Designing a minibinder against ribosomal RNA large subunit methyltransferase H

The target was ribosomal RNA large subunit methyltransferase H from Veillonellaceae.

Target sequence: MKYHIITIGKIKEAYLTAGMNEFLKRMKPFAQVEITVLAEEKMPARPSPAEKMQVLEKEGAKMSAHIRDTSYIYALDVQGRLLSSECLAAQMEEKSVHGYSEFTFIIGGPFGLAESVRTRAHQCISFGRMTFTHQMMRLLLLEQLYRVNKIQRHEPYHW

Starting binder: HNAKLLRDFRADFDREIRQIEAALDEVERKYRRERRYDGGGNRRARRRAAEDIRELAELLARLRQLADFLYRMFAAKQ

Backbone model:
Amino acid sequence: MKYHIITIGKIKEAYLTAGMNEFLKRMKPFAQVEITVLAEEKMPARPSPAEKMQVLEKEGAKMSAHIRDTSYIYALDVQGRLLSSECLAAQMEEKSVHGYSEFTFIIGGPFGLAESVRTRAHQCISFGRMTFTHQMMRLLLLEQLYRVNKIQRHEPYHW
Amino acid sequence: HNAKLLRDFRADFDREIRQIEAALDEVERKYRRERRYDGGGNRRARRRAAEDIRELAELLARLRQLADFLYRMFAAKQ
Repeated sequence: MKYHIITIGKIKEAYLTAGMNEFLKRMKPFAQVEITVLAEEKMPARPSPAEKMQVLEKEGAKMSAHIRDTSYIYALDVQGRLLSSECLAAQMEEKSVHGYSEFTFIIGGPFGLAESVRTRAHQCISFGRMTFTHQMMRLLLLEQLYRVNKIQRHEPYHW
Repeated sequence: HNAKLLRDFRADFDREIRQIEAALDEVERKYRRERRYDGGGNRRARRRAAEDIRELAELLARLRQLADFLYRMFAAKQ
């Protein structure tokens, strides 16, 4: 299974890096994980709504340039569809049978996701209606992908 | 040592967990209020609140499980 995570901004907390590295290590037998980290776009100090949209769309264009046409694309968005680990596992298995060999997960920056990115994605999904930092979302996604692999392999989820 | 990792982890995760707990408490209070006033005109509101309670409870459980994993991982590494 191939996962591609497209995200904005460097991780600044050592515990997040350590947690992500542990899940990446545990996933090595099951999957290839590629993480593309893009620079945050600068937001003006007191941006108008039009300026905010321009910054978001510039950020979104950079993200979209990294998307491969052969991948199935999930955008992580607080207003997206809430999916259980079981539902996500079943969806990804179905998409793999139907010819997708790669799954792309898009995590927006602190200002959210551009509408063009949401439209480009096959599905927008959510981990909950609460806003997490985009850095913490990376850890949550990796934990979710590890859980999905355990479900697909009919293995117990143990720590 | 891992003391700094544990301190930073706890600061961030405790804040997120408390925010979800507060949101859950608020929705539960709203659910109790709507139940008391009658199920008639507020059935949609009660159903929405029940769905929110379920979603927040599931998120809280998963976040607590992840927090426990990180805690054990950092403790095991010294």

Every structure and binding outcome here was a computer prediction, not a measurement.

1. The first trial was L59Q+M73L, both in the binder's second helix. Leu59 lay against the target's Met130 and Phe132, and Met73 against its Ala18 and Glu22. With these swaps, recognition of the target was predicted to improve, and this became the best design so far. Gln59 kept both neighbours, added target Gly128, and hydrogen-bonded to the backbone of target Arg129 and Met130. Leu73 retained only Glu22, and binder Arg62 lost its bonds to target Glu143 and Gln144. An amide suits a loop with exposed backbone, so Gln59 was a plausible contributor, though neither swap was tested alone.

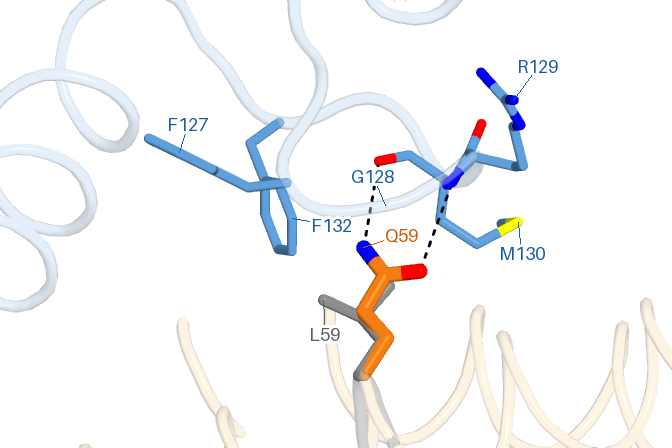
L59Q, with the old side chain in gray, the new one in orange, and target Phe127, Gly128, Arg129, Met130 and Phe132 in blue. These views use one predicted model apiece and draw its polar contacts as dashes; the text goes by what most predictions agree on, which may be fewer bonds.

2. Next came L5V+I20M+D52A. In the first helix, Leu5 touched target Ala14 and Tyr15, and Ile20 touched target Met130; Asp52, in the second, had no stable partner. The change hurt predicted binding and was dropped. Met20 extended to target Phe132, but the shorter Val5 lost its hold, and binder Gln65 lost a hydrogen bond to target Arg147. Such losses may have outweighed the gains.

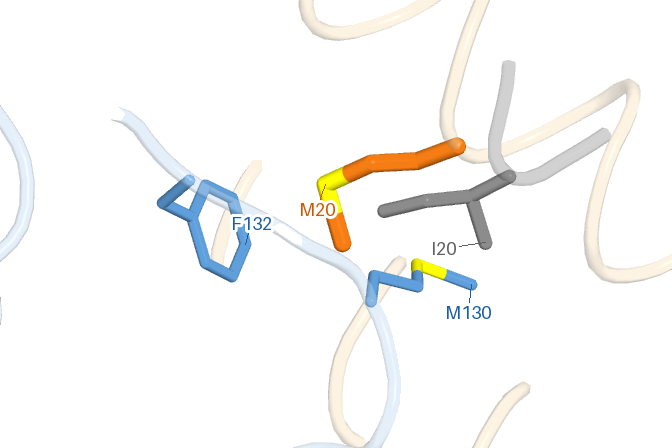
I20M beside target Met130 and Phe132.

3. In I20M+Q65K, the residues replaced were Ile20, next to target Met130, and Gln65, in the second helix, hydrogen-bonded to target Arg147. When these swaps were applied, contact with the target was expected to weaken, so neither was kept. Met20 again reached target Phe132, while Lys65 traded the hydrogen bond for contact with target Trp159. The contacts did not settle which swap was responsible.

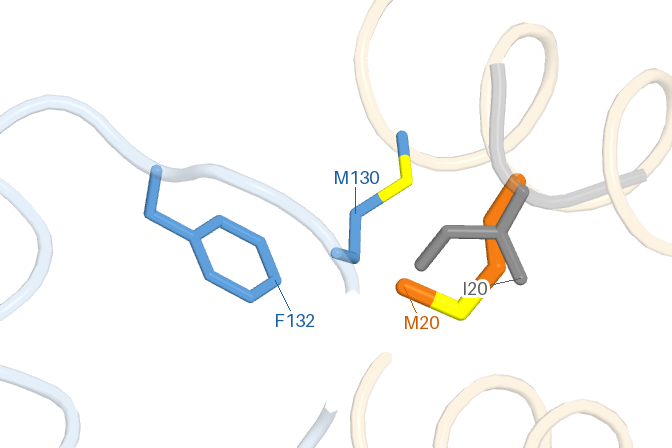
I20M with the target's Met130 and Phe132.

4. E55K+R62E reversed two charges in the second helix. Glu55 rested on target Leu82, and Arg62 against the similarly positive target Arg147. The predicted binding outlook was strongly negative, and the pair was discarded. Yet Glu62 formed a salt bridge with Arg147 and hydrogen bonds to target Ser85 and Gln144, and Lys55 still touched Leu82. Binder Gln59 slipped off target Gly128, but that hardly explained so large a setback. Attractive new bonds did not guarantee a better design.

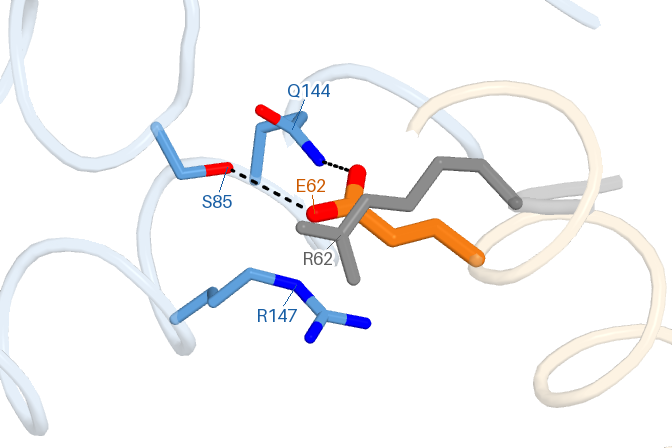
R62E near target Ser85, Gln144 and Arg147.

5. L66M+L73Q lay further along that helix, where Leu66 sat among target Phe23, Leu139 and Glu143, and Leu73 met target Glu22. With these swaps, modelled recognition deteriorated, and the best design so far stood. Met66 added target Leu140, and Gln73 hydrogen-bonded to target Arg26. Binder Leu70 gained contacts too, but binder Glu16 left target Met136 and binder Phe74 left target Tyr15. The packing may have shifted at the expense of those hydrophobic sites.

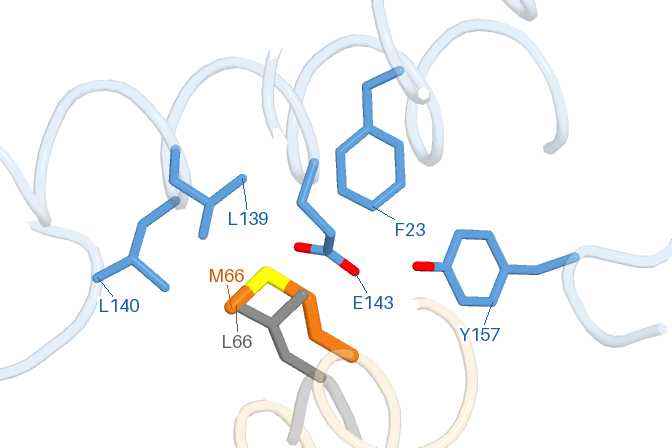
L66M among target Phe23, Leu139, Leu140, Glu143 and Tyr157.

6. L5V+Q59I replaced Leu5, beside target Ala14 and Tyr15, and Gln59, bonded to the backbone of target Arg129 and Met130. The change hurt computed binding badly and was set aside. Val5 had no lasting contact, and Ile59 touched only target Phe127. An isoleucine side chain cannot form hydrogen bonds, so losing the grip on the loop backbone was a likely cause, although Val5 may have shared in it.

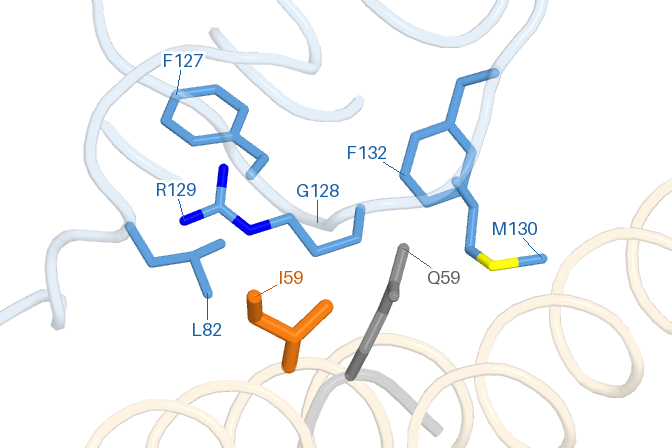
Q59I with target Leu82, Phe127, Gly128, Arg129, Met130 and Phe132.

7. D52A+Q65K+L70M fell entirely in the second helix. Asp52 had no regular partner, Gln65 bonded to target Arg147, and Leu70 only grazed target Gly19 and Leu139. When the three were applied, contact was predicted to strengthen, and all were carried forward. Met70 settled against target Tyr15, Gly19 and Leu139. Ala52 stayed clear of the target, and Lys65 replaced binder Arg62 as the positive charge near Arg147. Long, flexible methionine may have filled the space beside the glycine better than leucine, but its share was not isolated.

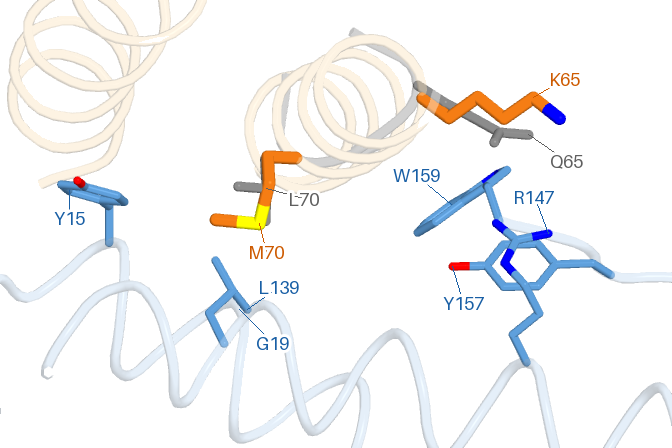
L70M and Q65K with target Tyr15, Gly19, Leu139, Arg147, Tyr157 and Trp159.

8. L63F+F74L added an aromatic ring at one place in the second helix and removed one at another. Leu63 touched target Phe132, and Phe74 touched target Tyr15 and Ala18. The modelled binding outlook was positive, making this the best design so far. Phe63 spanned target Phe132 and Leu140, while Leu74 kept Tyr15. Binder Lys65 and Leu66 picked up target Trp159, though some contacts elsewhere lapsed. The larger ring plausibly fitted the hydrophobic patch more fully, but the gain belonged to the pair.

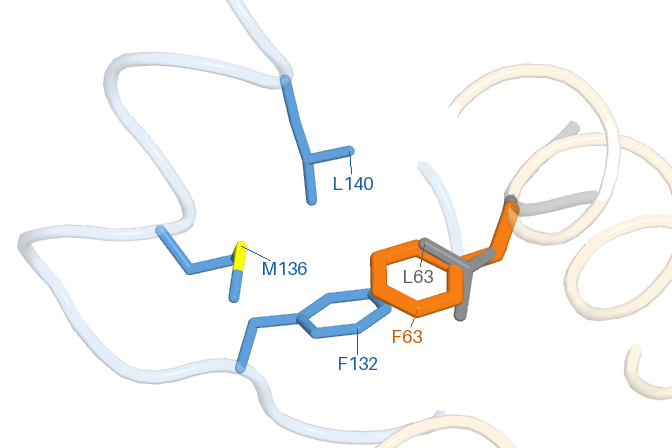
L63F beside target Phe132, Met136 and Leu140.

9. E16Q+I20M returned to the first helix. By now Glu16 lay on target Phe132, and Ile20 on target Met130 and Phe132. With these swaps, recognition was expected to improve, and both were kept. Gln16 hydrogen-bonded to the backbone of target Thr131 and touched target Phe132 and Met136, while Met20 had the same partners as isoleucine. An amide can donate a hydrogen bond and is easier to bury than a charge. That suggested a role for Gln16, especially as I20M had appeared in two losing trials, though in different surroundings.

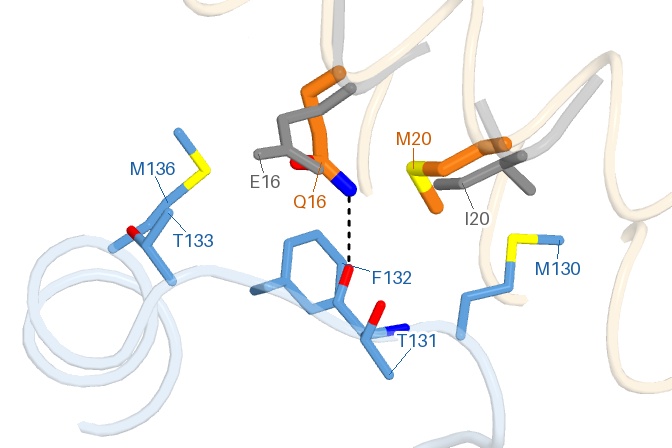
E16Q and I20M with target Met130, Thr131, Phe132, Thr133 and Met136.

10. D8N+E55D+R62D involved both helices. Asp8 touched target Tyr15 near the similarly negative target Glu13, Glu55 just brushed target Leu82, and Arg62 now had no stable contact. The change was neutral for predicted binding and was not adopted. Asn8 hydrogen-bonded to Glu13, Asp55 remained marginal, and Asp62 formed a salt bridge with target Arg147. Polar bonds compete with water, which may be why they brought no net benefit.

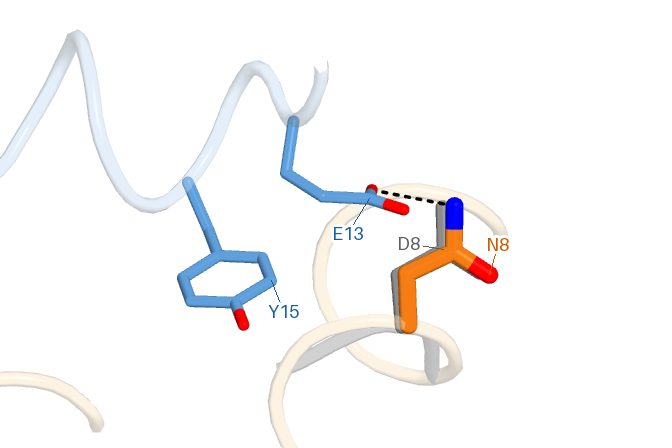
D8N next to target Glu13 and Tyr15.

11. F69L+L74N lay toward the end of the second helix. Phe69 reached target Glu22, Phe23, Arg26 and Trp159, and Leu74 touched target Tyr15. When the pair was applied, modelled contact weakened, and the best design so far stayed. Leu69 held only Phe23 and Trp159, while Asn74 remained beside Tyr15. A smaller side chain at 69, a polar one against the tyrosine ring, or both could have been costly; new contacts from binder Glu55 and Arg62 did not compensate.

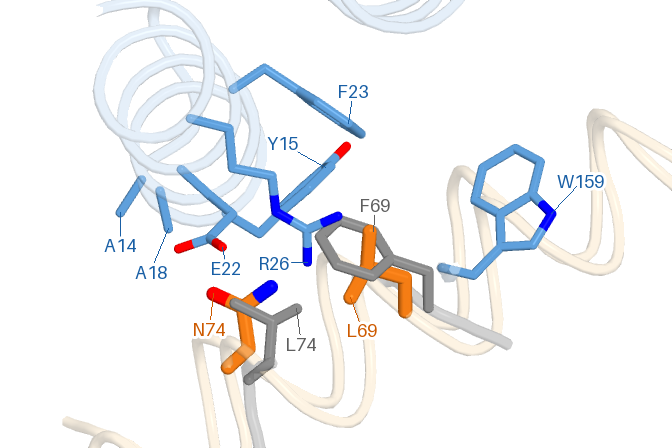
F69L and L74N with target Ala14, Tyr15, Ala18, Glu22, Phe23, Arg26 and Trp159.

12. L5V+D8N altered the start of the first helix, where Leu5 met target Ala14 and Tyr15, and Asp8 lay on Tyr15 near target Glu13. The computed binding outlook was neutral, and neither swap was retained. This time Val5 kept both of leucine's partners, and Asn8 again bonded to Glu13. Valine seemed tolerable when it stayed in contact.

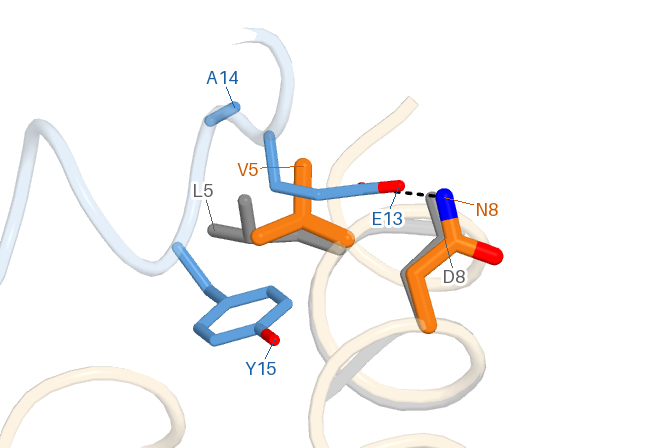
L5V and D8N beside target Glu13, Ala14 and Tyr15.

13. L5V+K77Q changed opposite ends of the chain. Leu5 leaned on target Ala14 and Tyr15, while Lys77 scarcely reached target Ala18. With these swaps, recognition was predicted to continue essentially unaltered, so the best design so far remained. Val5 and Gln77 reproduced the old contacts, which probably explained the lack of effect.

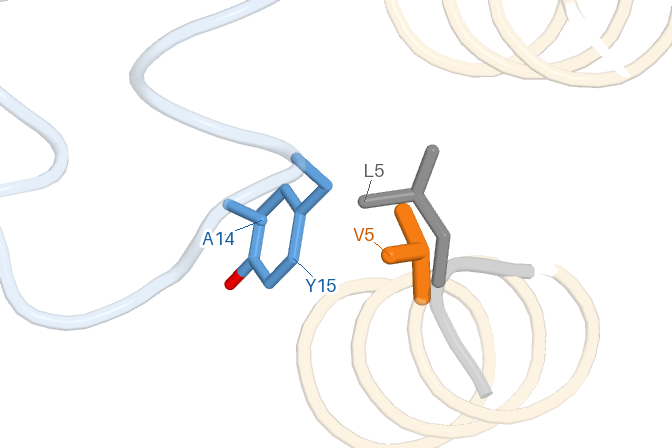
L5V against target Ala14 and Tyr15.

14. A11R+E28K+R48D replaced Ala11 and Glu28 in the first helix and Arg48 in the second, none in lasting contact with the target. The change was neutral for modelled binding and went no further. Arg11 gained a salt bridge to target Glu13, while the other two stayed out of the interface. Once again, pairing with Glu13 appeared to be worth little.

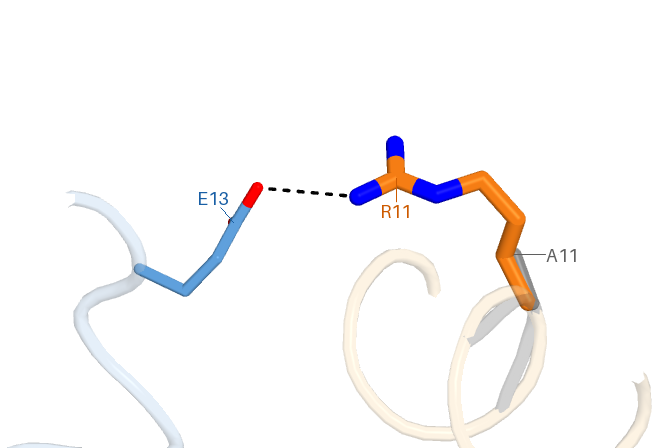
A11R with target Glu13.

15. D8N+G39S combined a swap at Asp8, near target Glu13 and Tyr15, with one at Gly39, a binder loop residue without a target partner. When both were applied, contact was expected to persist much as before, and they were not kept. Asn8 again exchanged charge repulsion for a hydrogen bond to Glu13, apparently to little effect, and Ser39 found no partner.

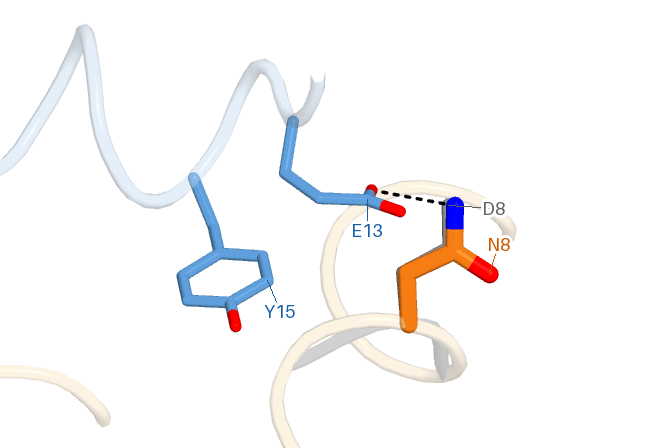
D8N near the target's Glu13 and Tyr15.

16. A23G+E55D shortened two side chains. Binder Ala23, in the first helix, had no consistent contact, and Glu55 only skimmed target Leu82. The predicted binding outlook was neutral, leaving the best design so far in place. Gly23 and Asp55 were just as peripheral, so there was probably little to lose.

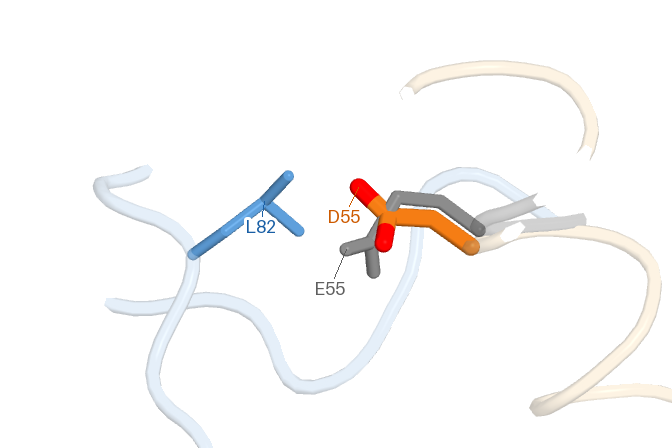
E55D beside target Leu82.

17. N2Q+A23G replaced Asn2 and Ala23 in the binder's first helix, neither of which engaged the target. With these swaps, computed recognition stayed about the same, and they were not carried forward. Gln2 and Gly23 made no stable contact either. Glycine can loosen a helix, but no such cost showed here.

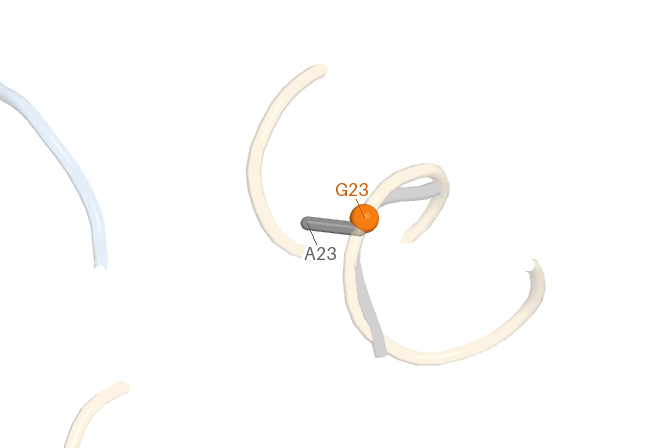
A23G, with no target residue near enough to draw.

The best design overall came from trial 9. It carried E16Q+I20M+D52A+L59Q+L63F+Q65K+L70M+M73L+F74L and was predicted to bind far better than the starting design, with a confidently modelled interface.

Final binder: HNAKLLRDFRADFDRQIRQMEAALDEVERKYRRERRYDGGGNRRARRRAAEAIRELAEQLARFRKLADFMYRLLAAKQ

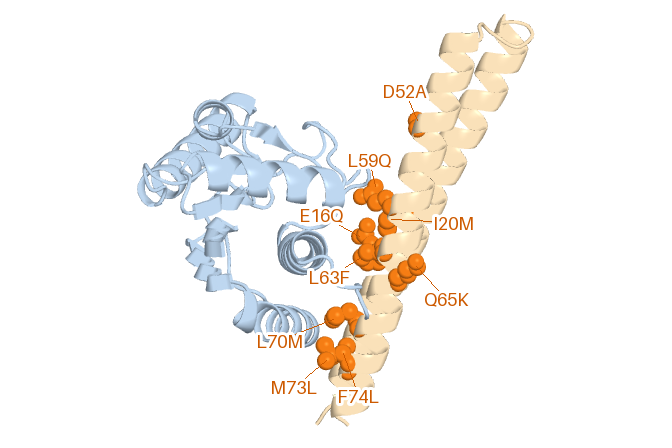
The whole final complex, with the target in pale blue, the binder in pale orange, and side chains that differ from the start as orange spheres.

So what did this target want? The predictions favored broad hydrophobic coverage. Binder Leu5, Phe9, Phe13, Met70 and Leu74 gathered around target Tyr15, to which binder Asp12 hydrogen-bonded. Binder Phe63 covered target Phe132, Met136 and Leu140, binder Leu66 and Phe69 covered target Phe23 and Trp159, and binder Met20 and Leu56 met target Met130. The favored combination had aromatic rings at 63 and 69 and a long, flexible nonpolar side chain at 70.

Along the target's loop from Arg129 to Thr131, the predictions favored neutral amides able to bond to backbone, supplied by binder Gln16 and Gln59. Since swaps always came in groups, these individual preferences remained inferences.

The predictions went against combinations that put isoleucine at binder position 59, shrank 69 while making 74 polar, paired Met66 with Gln73, or reversed the charges at both 55 and 62. They gave no visible reward for new polar bonds to target Glu13 or Arg147, or for trials confined to the fringes of the interface. What they favored was keeping the hydrophobic surface covered and the loop backbone hydrogen-bonded.